The binder covered a loop-rich surface of the thiol:disulfide interchange protein DsbD from Acidobacteriota. This surface comprised a hydrophobic patch of tryptophan and prolines, stretches of accessible backbone, and a loop bearing both acidic and basic side chains.

Target sequence: MTKILATLLLAAAPLMAQVSVKWENNLDAALKRAKAENKPLFVDVWAEWCPPCQMLKQKVFPTPEANQALTAYVPVSLMVEHKDRTPVKGNEGMTDRFKVTAFPTLVILDPNGKEVRRQVGAFRTGADFAAWLGSGK

Starting nanobody sequence: EVQLVESGGGLVQAGGSLRLSCAASGFTSFTSFAGWYRQAPGKQRVVVASIYLFGDTEYPDSVKGRFTISRDNAKNTVYLQMNSLKPEDTAVYYCAKLEFLGLLLLRHWGQGTQVTVSS

This is the structural model for those sequences.
């Protein structure tokens, strides 16, 4: 009585390198980098006390889809208010500069710092965010 | 259309008191946060009083014990009682209310009311 020896081939899935983009936290530094790399900027104008802003930071921007799409941009995180609502040093006036009406405000700048497009409000998923980045104008 | 209208500002001598009012209209739902901010010439707008959904309040040290935020939900009005006023309290005072719209957070401002404290 011979039982068939089933050799179970466990294919090791290759460890896929996840792209993780480098974020700037200062607009002037981001503009210098954008010029050097000849890339547009993605600017996130947000406040620490803003729940939709935190959801973007924690649930959307870390996704593979978001990181892959952001490779075409110089991403910039501009926190403008601390949790106690005091201004963030170094980012004073950014609310006025970007004419922020609600948080988050997401802005695409060309490599010379001219605004091309904006979104007021967050995205629920990395896929929706990536689609917005790739939609072109 | 949402509107916030401040009133009660004016000229007062140091040590005096003022009560600011912020009448809200056009809101379709209750908002969880209301606050008073002030802006002196050439300076950033800064928070001086906050009241949250369940009535807890928060103040920076510069006004703590002198300023009191309160609200009357039936009148849709937020108040700032300012006592023991100092010349450094001179500013335009703004009320703010937050509206949470799921994927965005909208901060509504009034047009402001001037408070001037003389020596």
């Amino acid at each position: 009585m011979t039982k068939i020896l089933a050799t179970l081939l466990l294919a090791a899935a290759p460890l896929m390198a996840q792209v993780s983009v480098k974020w700037e936290n200062n607009l002037d530094a981001a503009l210098k980098r954008a010029k050097a790399e000849n890339k547009p900027l993605f600017v996130d104008v947000w406040a620490e006390w803003c729940p939709p802003c935190q959801m973007l930071k924690q649930k959307v921007f870390p996704t593979p889809e978001a990181n892959q799409a952001l490779t075409a941009y110089v991403p910039v995180s501009l926190m403008v208010e601390h949790k106690d609502r005091t201004p963030v040093k170094g980012n004073e006036g950014m609310t006025d500069r970007f004419k922020v009406t609600a948080f988050p405000t997401l802005v695409i700048l060309d490599p010379n710092g001219k605004e091309v497009r904006r979104q007021v409000g967050a995205f629920r998923t990395g896929a929706d965010f990536a689609a917005w980045l790739g939609s072109g104008k | 259309e949402v509107q916030l209208v401040e009133s009660g500002g004016g000229l007062v001598q140091a040590g005096g008191s003022l009560r600011l009012s912020c009448a809200a209209s056009g809101f379709t739902s209750f908002t969880s946060f209301a606050g008073w901010y002030r802006q002196a010439p050439g300076k950033q707008r800064v928070v001086v009083a906050s009241i949250y959904l369940f009535g807890d309040t928060e103040y920076p040290d510069s006004v703590k014990g002198r300023f009191t935020i309160s609200r009357d939900n039936a009148k849709n009005t937020v108040y700032l009682q300012m006592n023991s006023l100092k010349p450094e309290d001179t500013a335009v005072y703004y009320c703010a209310k937050l509206e949470f719209l799921g994927l965005l957070l909208l901060r509504h401002w009034g047009q402001g009311t001037q408070v001037t404290v003389s020596s």

All structures and binding outcomes here came from computation, and none was measured. Numbering runs sequentially along each chain and follows no antibody scheme.

The nanobody made most of its contacts through CDR3, between Leu98 and Arg107. Its CDR1 residue Phe33 and framework residue Val47 lay against target Arg85, while its framework Gln44 met target Pro87 and Glu92.

## Round 1: positions 103, 104 and 106

Three binder edits came together: leucine 103 to methionine, leucine 104 to tyrosine and leucine 106 to tyrosine. Leu103 had touched target Ala122 and Arg124, with a backbone hydrogen bond to the former. Leu104 had rested on target Val120 and Gly121, and Leu106 on target Ala102.

Predicted affinity decreased sharply, so the starting design remained the parent. No reliable complex emerged, and the loss could not be assigned to any one edit.

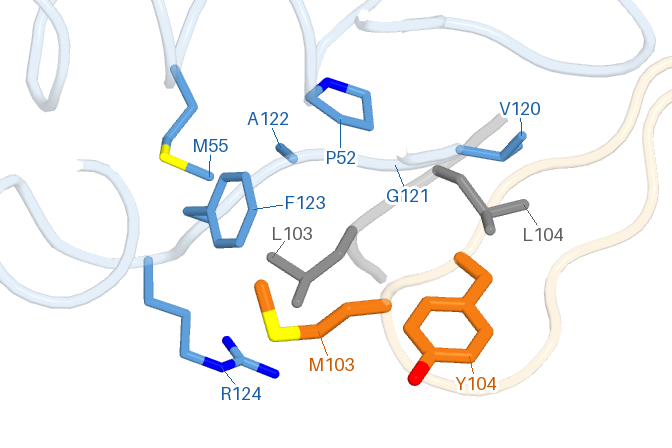
Leucine 103 to methionine and leucine 104 to tyrosine are overlaid on the parent's pose, with old side chains gray, new ones orange and target residues, including Val120, Ala122 and Arg124, blue. Only one of the repeated predictions is pictured each time, with dashes for its possible hydrogen bonds; some don't hold up in repeat predictions, and the text doesn't count them.

## Round 2: position 105

The edit was leucine 105 to isoleucine. The leucine had sat against target Trp49 and Pro52, its backbone hydrogen-bonded to that of target Phe103.

The calculation favored the variant, which became the parent. Ile105 kept those interactions and also reached target Pro51. Its shape may have suited this hydrophobic patch better, although the added contact need not have been the cause.

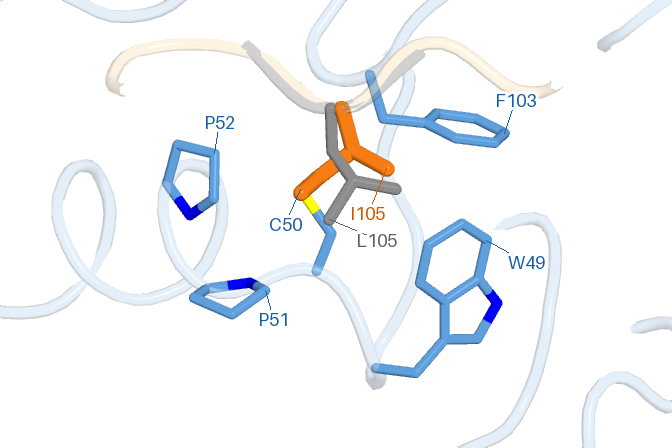
Leucine 105 to isoleucine is shown beside target Trp49, Pro51, Pro52 and Phe103.

## Round 3: positions 103, 104 and 106

This round changed leucine 103 to glycine, leucine 104 to tyrosine and leucine 106 to alanine. The first two leucines had covered target Val120 through Ala122 and Arg124, and the third now adjoined target Thr101 and Ala102.

The set was predicted to impair binding severely and was dropped. The binder could not be placed with confidence, perhaps because trimming two leucines removed hydrophobic surface and loosened CDR3.

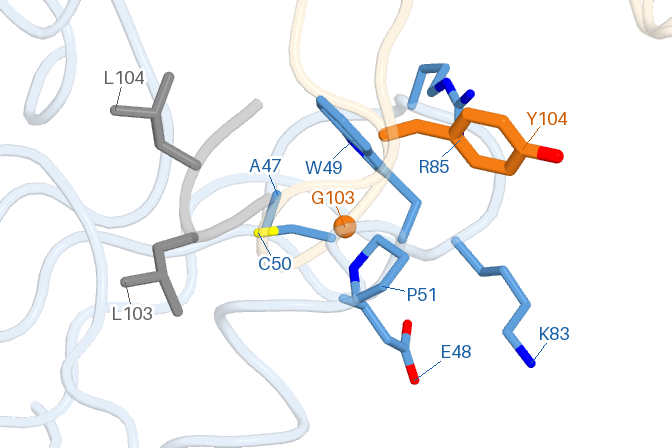
Leucine 104 to tyrosine and leucine 103 to glycine are overlaid on the parent's pose, with target Trp49, Pro51, Lys83 and Arg85.

## Round 4: positions 103, 106 and 107

The edits were leucine 103 to phenylalanine, leucine 106 to glutamine and arginine 107 to glycine. Leu103 had contacted target Ala122 and Arg124, Leu106 had met target Thr101 and Ala102, and Arg107 had formed a salt bridge with target Glu81.

The calculation strongly disfavored the combination, and the parent stood. No dependable pose was found. Losing the salt bridge or crowding position 103 could have contributed, but neither was tested alone.

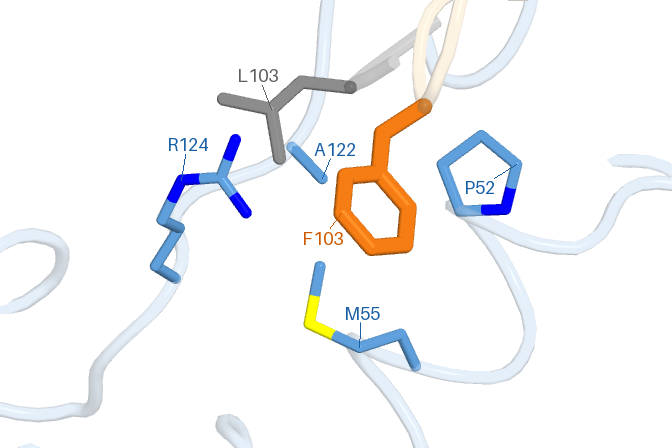
Leucine 103 to phenylalanine is overlaid on the parent's pose near target Pro52, Met55, Ala122 and Arg124.

## Round 5: positions 104, 106 and 107

Leucine 104 to methionine was combined with leucine 106 to tryptophan and arginine 107 to asparagine. On the target, the old residues had respectively engaged Val120 and Gly121, Thr101 and Ala102, and Glu81.

Predicted affinity fell steeply, and the edits were discarded. The modelled complex was too uncertain to interpret. Tryptophan's bulk and the missing positive charge were both plausible causes.

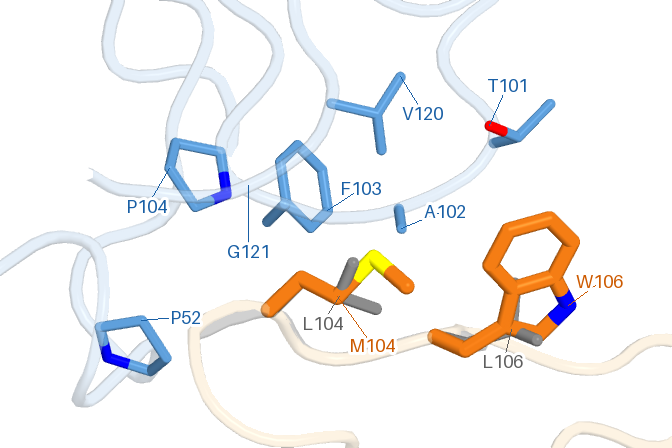
Leucine 104 to methionine and leucine 106 to tryptophan appear with target Thr101, Ala102, Val120 and Gly121.

## Round 6: position 106

Leucine 106 to glutamine was made alone, replacing a nonpolar side chain that had leaned on target Thr101 and Ala102.

The edit was predicted to improve binding and was carried forward. Gln106 still touched target Ala102 and added a hydrogen bond to the backbone of target Thr101. Its amide probably satisfied a polar group that leucine could only cover. Glutamine by itself therefore did not account for round 4.

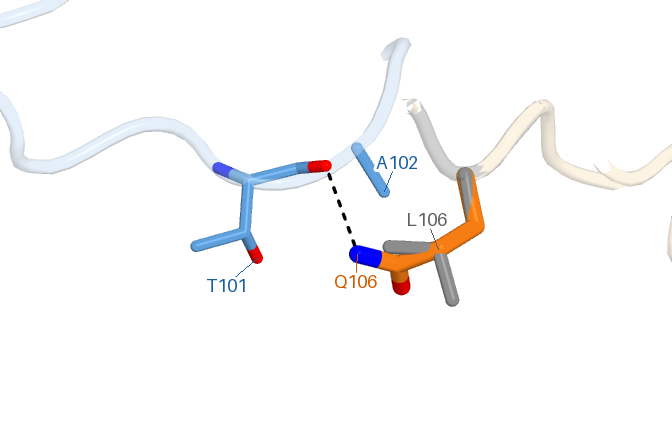
Leucine 106 to glutamine is shown next to target Thr101 and Ala102.

## Round 7: position 98

Near the start of CDR3, the edit was leucine 98 to aspartate. The leucine had lain against target Trp49.

Predicted affinity increased, making this the new parent. Asp98 stayed in contact with Trp49 and formed a salt bridge with target Arg85. Binder Arg107 also came close to that arginine, but the new attraction apparently outweighed any repulsion between the two positive charges.

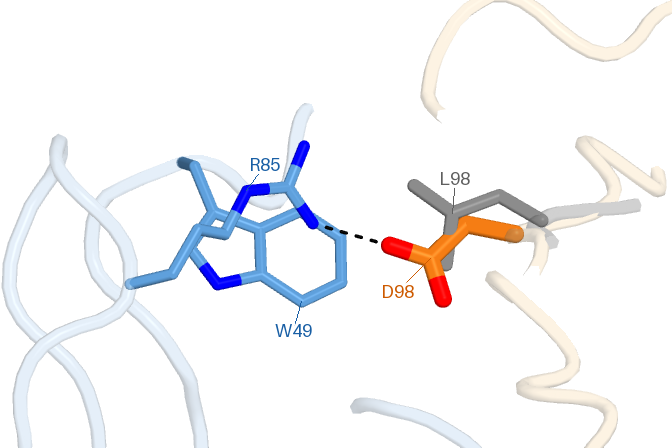
Leucine 98 to aspartate is shown with target Trp49 and Arg85.

## Round 8: position 104

Leucine 104 to tyrosine was tried by itself, where the leucine had covered target Val120 and Gly121.

Predicted affinity was essentially unchanged, and the parent was kept. Tyr104 held those contacts and reached target Ala102, while binder Gln106 gained a hydrogen bond to target Thr101. The site seemed to have room for a ring, though the extra contacts brought no clear benefit.

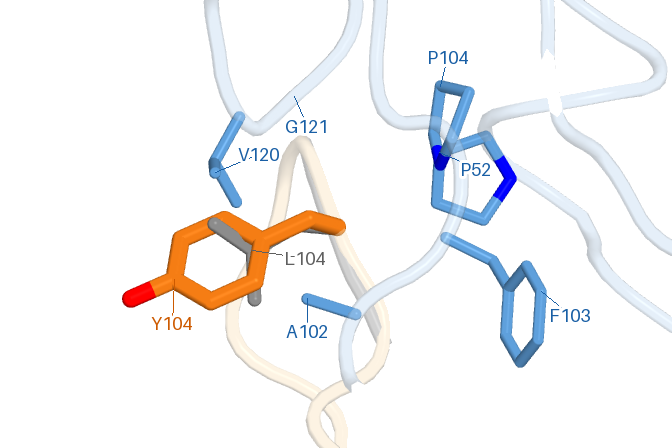
Leucine 104 to tyrosine appears among target Ala102, Phe103, Val120 and Gly121.

## Round 9: positions 58, 102 and 105

The edits were glutamate 58 to isoleucine in CDR2, with glycine 102 to tyrosine and isoleucine 105 to leucine in CDR3. Glu58 had touched target Asp84, Gly102 had grazed target Pro52, and Ile105 had occupied the hydrophobic patch.

The variant was heavily disfavored by the calculation and set aside. Ile58 had no stable partner, while Tyr102 lay against target Arg124 and hydrogen-bonded to it. Leu105 added target Cys50, and binder Arg107 met target Trp49. These contacts did not explain so large a decline.

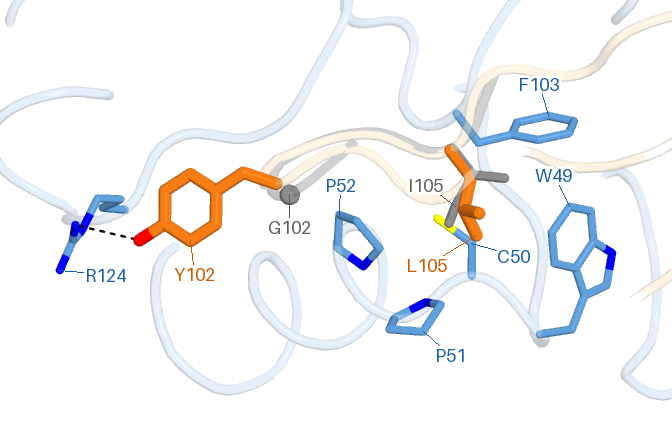
Isoleucine 105 to leucine and glycine 102 to tyrosine are shown with target Trp49, Cys50, Pro52 and Arg124.

## Round 10: position 103

The sole edit was leucine 103 to glycine. The leucine had rested on target Ala122 and Arg124 and shared a backbone hydrogen bond with Ala122.

A large decrease in predicted affinity left the parent in place, and the variant had no trustworthy pose. Glycine can make the same backbone bond, so the likelier causes were lost side-chain packing and a more flexible loop. This edit alone might have accounted for round 3.

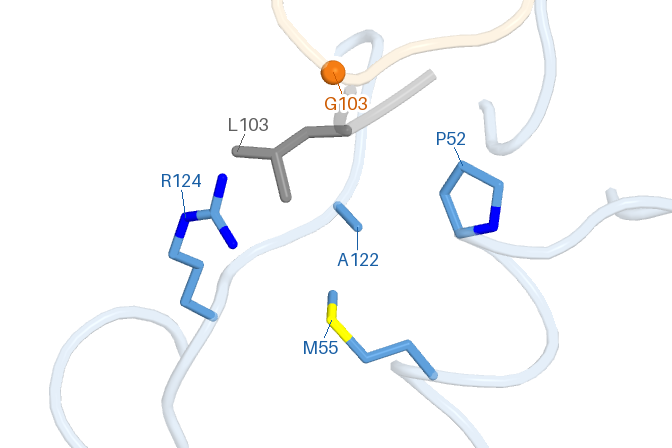
Leucine 103 to glycine is overlaid on the parent's pose beside target Pro52, Met55, Ala122 and Arg124.

## Round 11: position 56

Aspartate 56 to serine altered a CDR2 residue that had made no consistent contact with the target.

The calculation was indifferent, and the edit was not retained. Ser56 found no lasting partner either, suggesting that charge here mattered little to the interface.

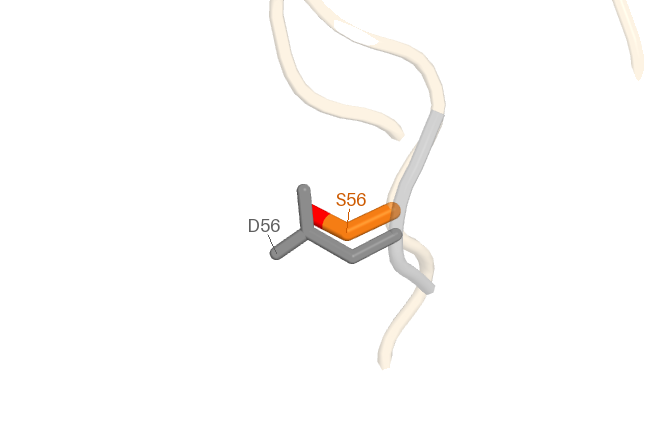
Aspartate 56 to serine is shown with no target residue near enough to draw.

## Round 12: position 106

The edit was glutamine 106 to alanine. The glutamine had hydrogen-bonded to the backbone of target Thr101.

This was predicted to impair binding greatly, so glutamine stayed. Ala106 made no persistent contact, and the binder adopted a different pose. A methyl group cannot supply the amide's hydrogen bond, which may have helped hold CDR3 in register.

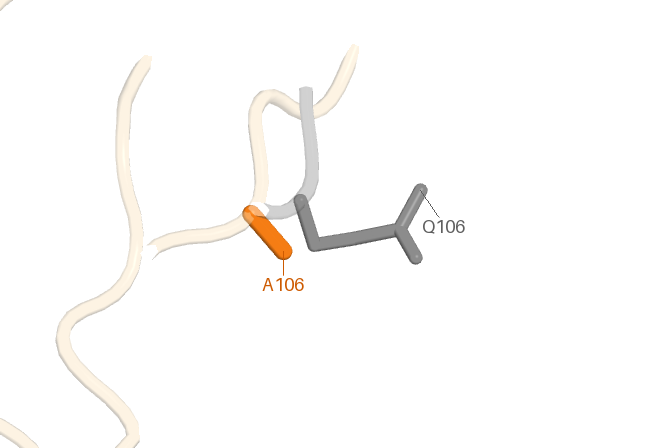
Glutamine 106 to alanine is shown with the parent overlaid on the variant's pose and no target residue within drawing range.

## Round 13: position 105

This round changed isoleucine 105 to methionine. The isoleucine had contacted target Trp49, Pro51 and Pro52 and bonded through its backbone to target Phe103.

Predicted affinity stayed about level, and the parent was retained. Met105 preserved these interactions and added target Cys50. Its flexible, nonpolar chain presumably adapted to the patch about as well as isoleucine.

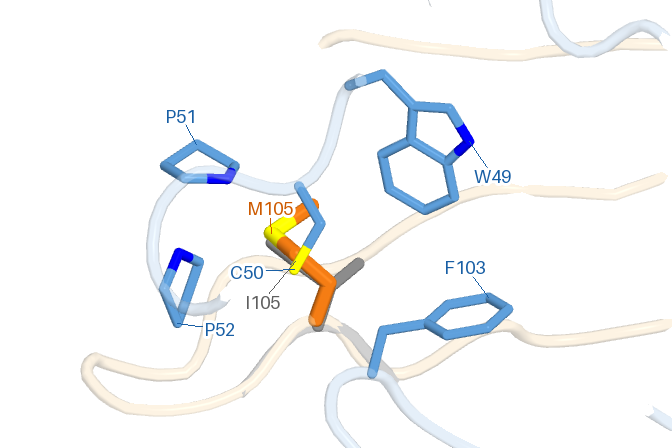
Isoleucine 105 to methionine appears against target Trp49, Cys50, Pro51, Pro52 and Phe103.

## Round 14: position 105

Isoleucine 105 to leucine restored the starting residue where isoleucine had met target Trp49, Pro51, Pro52 and Phe103.

The calculation disfavored the reversal, consistent with round 2, and isoleucine remained. Leu105 nevertheless kept every contact and added target Cys50, while binder Arg107 touched target Trp49. The contacts did not explain the result, which may have reflected a less comfortable fit of leucine's branching.

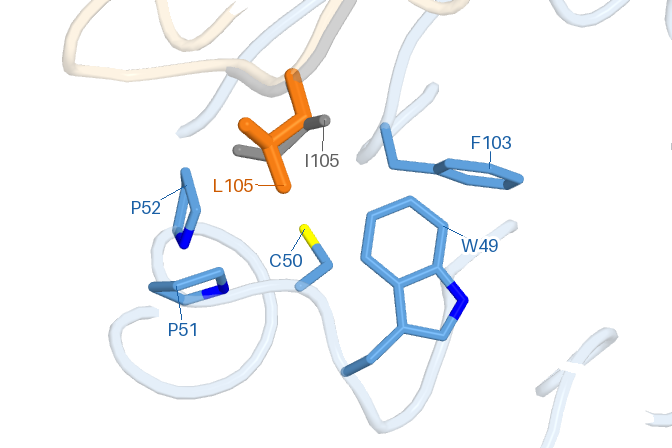
Isoleucine 105 to leucine is shown with target Trp49 through Pro52 and Phe103.

## Round 15: positions 33, 102 and 104

The edits were phenylalanine 33 to tyrosine, glycine 102 to proline and leucine 104 to tyrosine. Phe33 had lain against target Arg85, Gly102 had brushed target Pro52, and Leu104 had covered target Val120 and Gly121.

Together they were predicted to improve binding, and all three entered the parent. Both tyrosines kept their predecessors' contacts, and Pro102 lightly touched target Pro52 and Arg124. Binder Val46 reached target Pro87, binder Phe100 shifted from target Pro52 to Trp49 and Pro51, and binder Asp98 lost target Trp49. Proline may have stiffened CDR3 usefully, but only the edit at 104 had been tried alone, with little effect, so none could be credited individually.

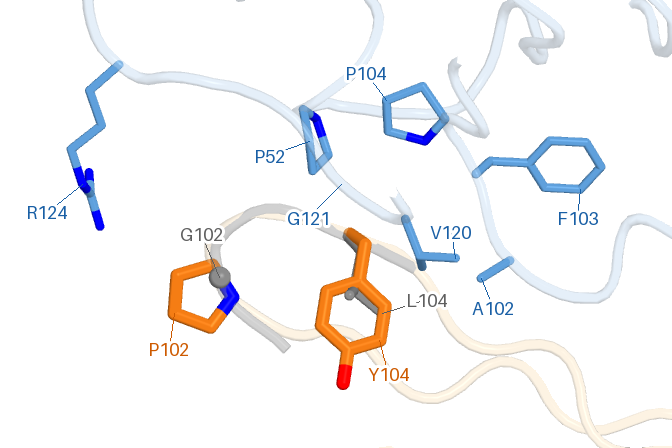
Leucine 104 to tyrosine and glycine 102 to proline appear with target Pro52, Val120, Gly121 and Arg124.

## Round 16: position 105

The edit was isoleucine 105 to valine. In this parent, the isoleucine had spanned target Trp49, Cys50, Pro51 and Pro52.

Predicted affinity hardly moved, so the parent stood. Val105 retained target Trp49, Pro52 and the backbone bond to target Phe103, but no longer reached Cys50 or Pro51. Binder Gln106 also lost a hydrogen bond to target Thr101. The remaining interactions apparently sufficed.

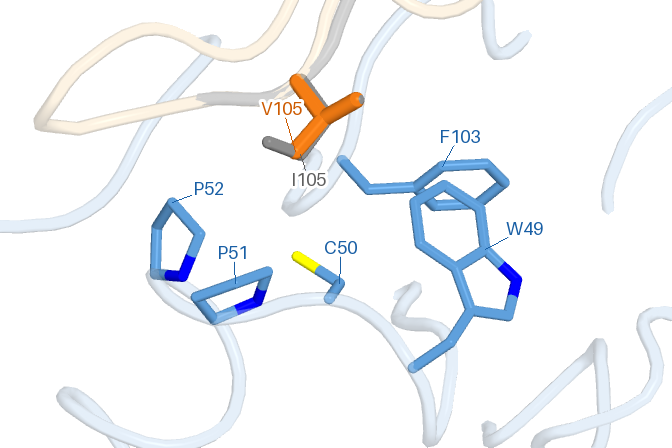
Isoleucine 105 to valine is shown beside target Trp49, Cys50, Pro51, Pro52 and Phe103.

## The resulting design

The best design came from round 15 and was strongly favored by the calculation over the start. It carried Tyr33, Asp98, Pro102, Tyr104, Ile105 and Gln106, and its interface was predicted with confidence.

Final sequence: EVQLVESGGGLVQAGGSLRLSCAASGFTSFTSYAGWYRQAPGKQRVVVASIYLFGDTEYPDSVKGRFTISRDNAKNTVYLQMNSLKPEDTAVYYCAKDEFLPLYIQRHWGQGTQVTVSS

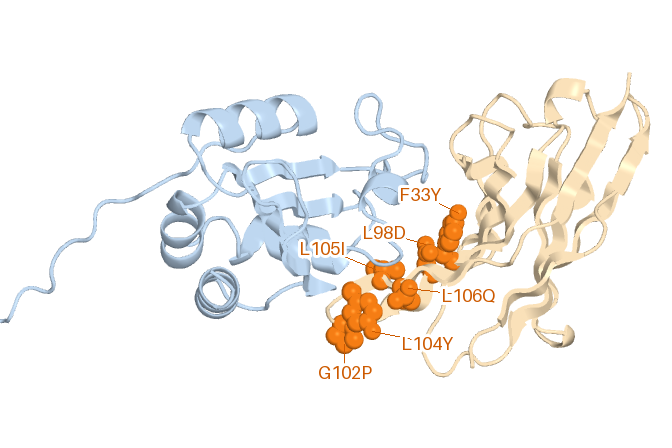
The whole final complex is shown with the target pale blue, the binder pale orange and side chains that differ from the start as orange spheres.

The predictions favored a CDR3 that paired its backbone with the target's, joining binder positions 103, 105 and 107 to target Ala122, Phe103 and Thr101, respectively. Hydrophobic packing came from binder Leu103 on target Ala122 and Arg124, and from binder Phe100 and Ile105 on the patch around target Trp49. Methionine or valine served about equally at 105, and 104 accepted leucine or tyrosine.

Polar side chains were favored where they had partners: glutamine at binder position 106 for target Thr101, and aspartate at 98 for target Arg85, which binder Tyr33 and Val47 also flanked. Binder Arg107 paired with target Glu81, although its contribution was never isolated.

The predictions argued against glycine at binder position 103, alanine at 106 and, less strongly, leucine at 105. They also disfavored every combination that replaced three of binder residues 103, 104, 106 and 107 at once.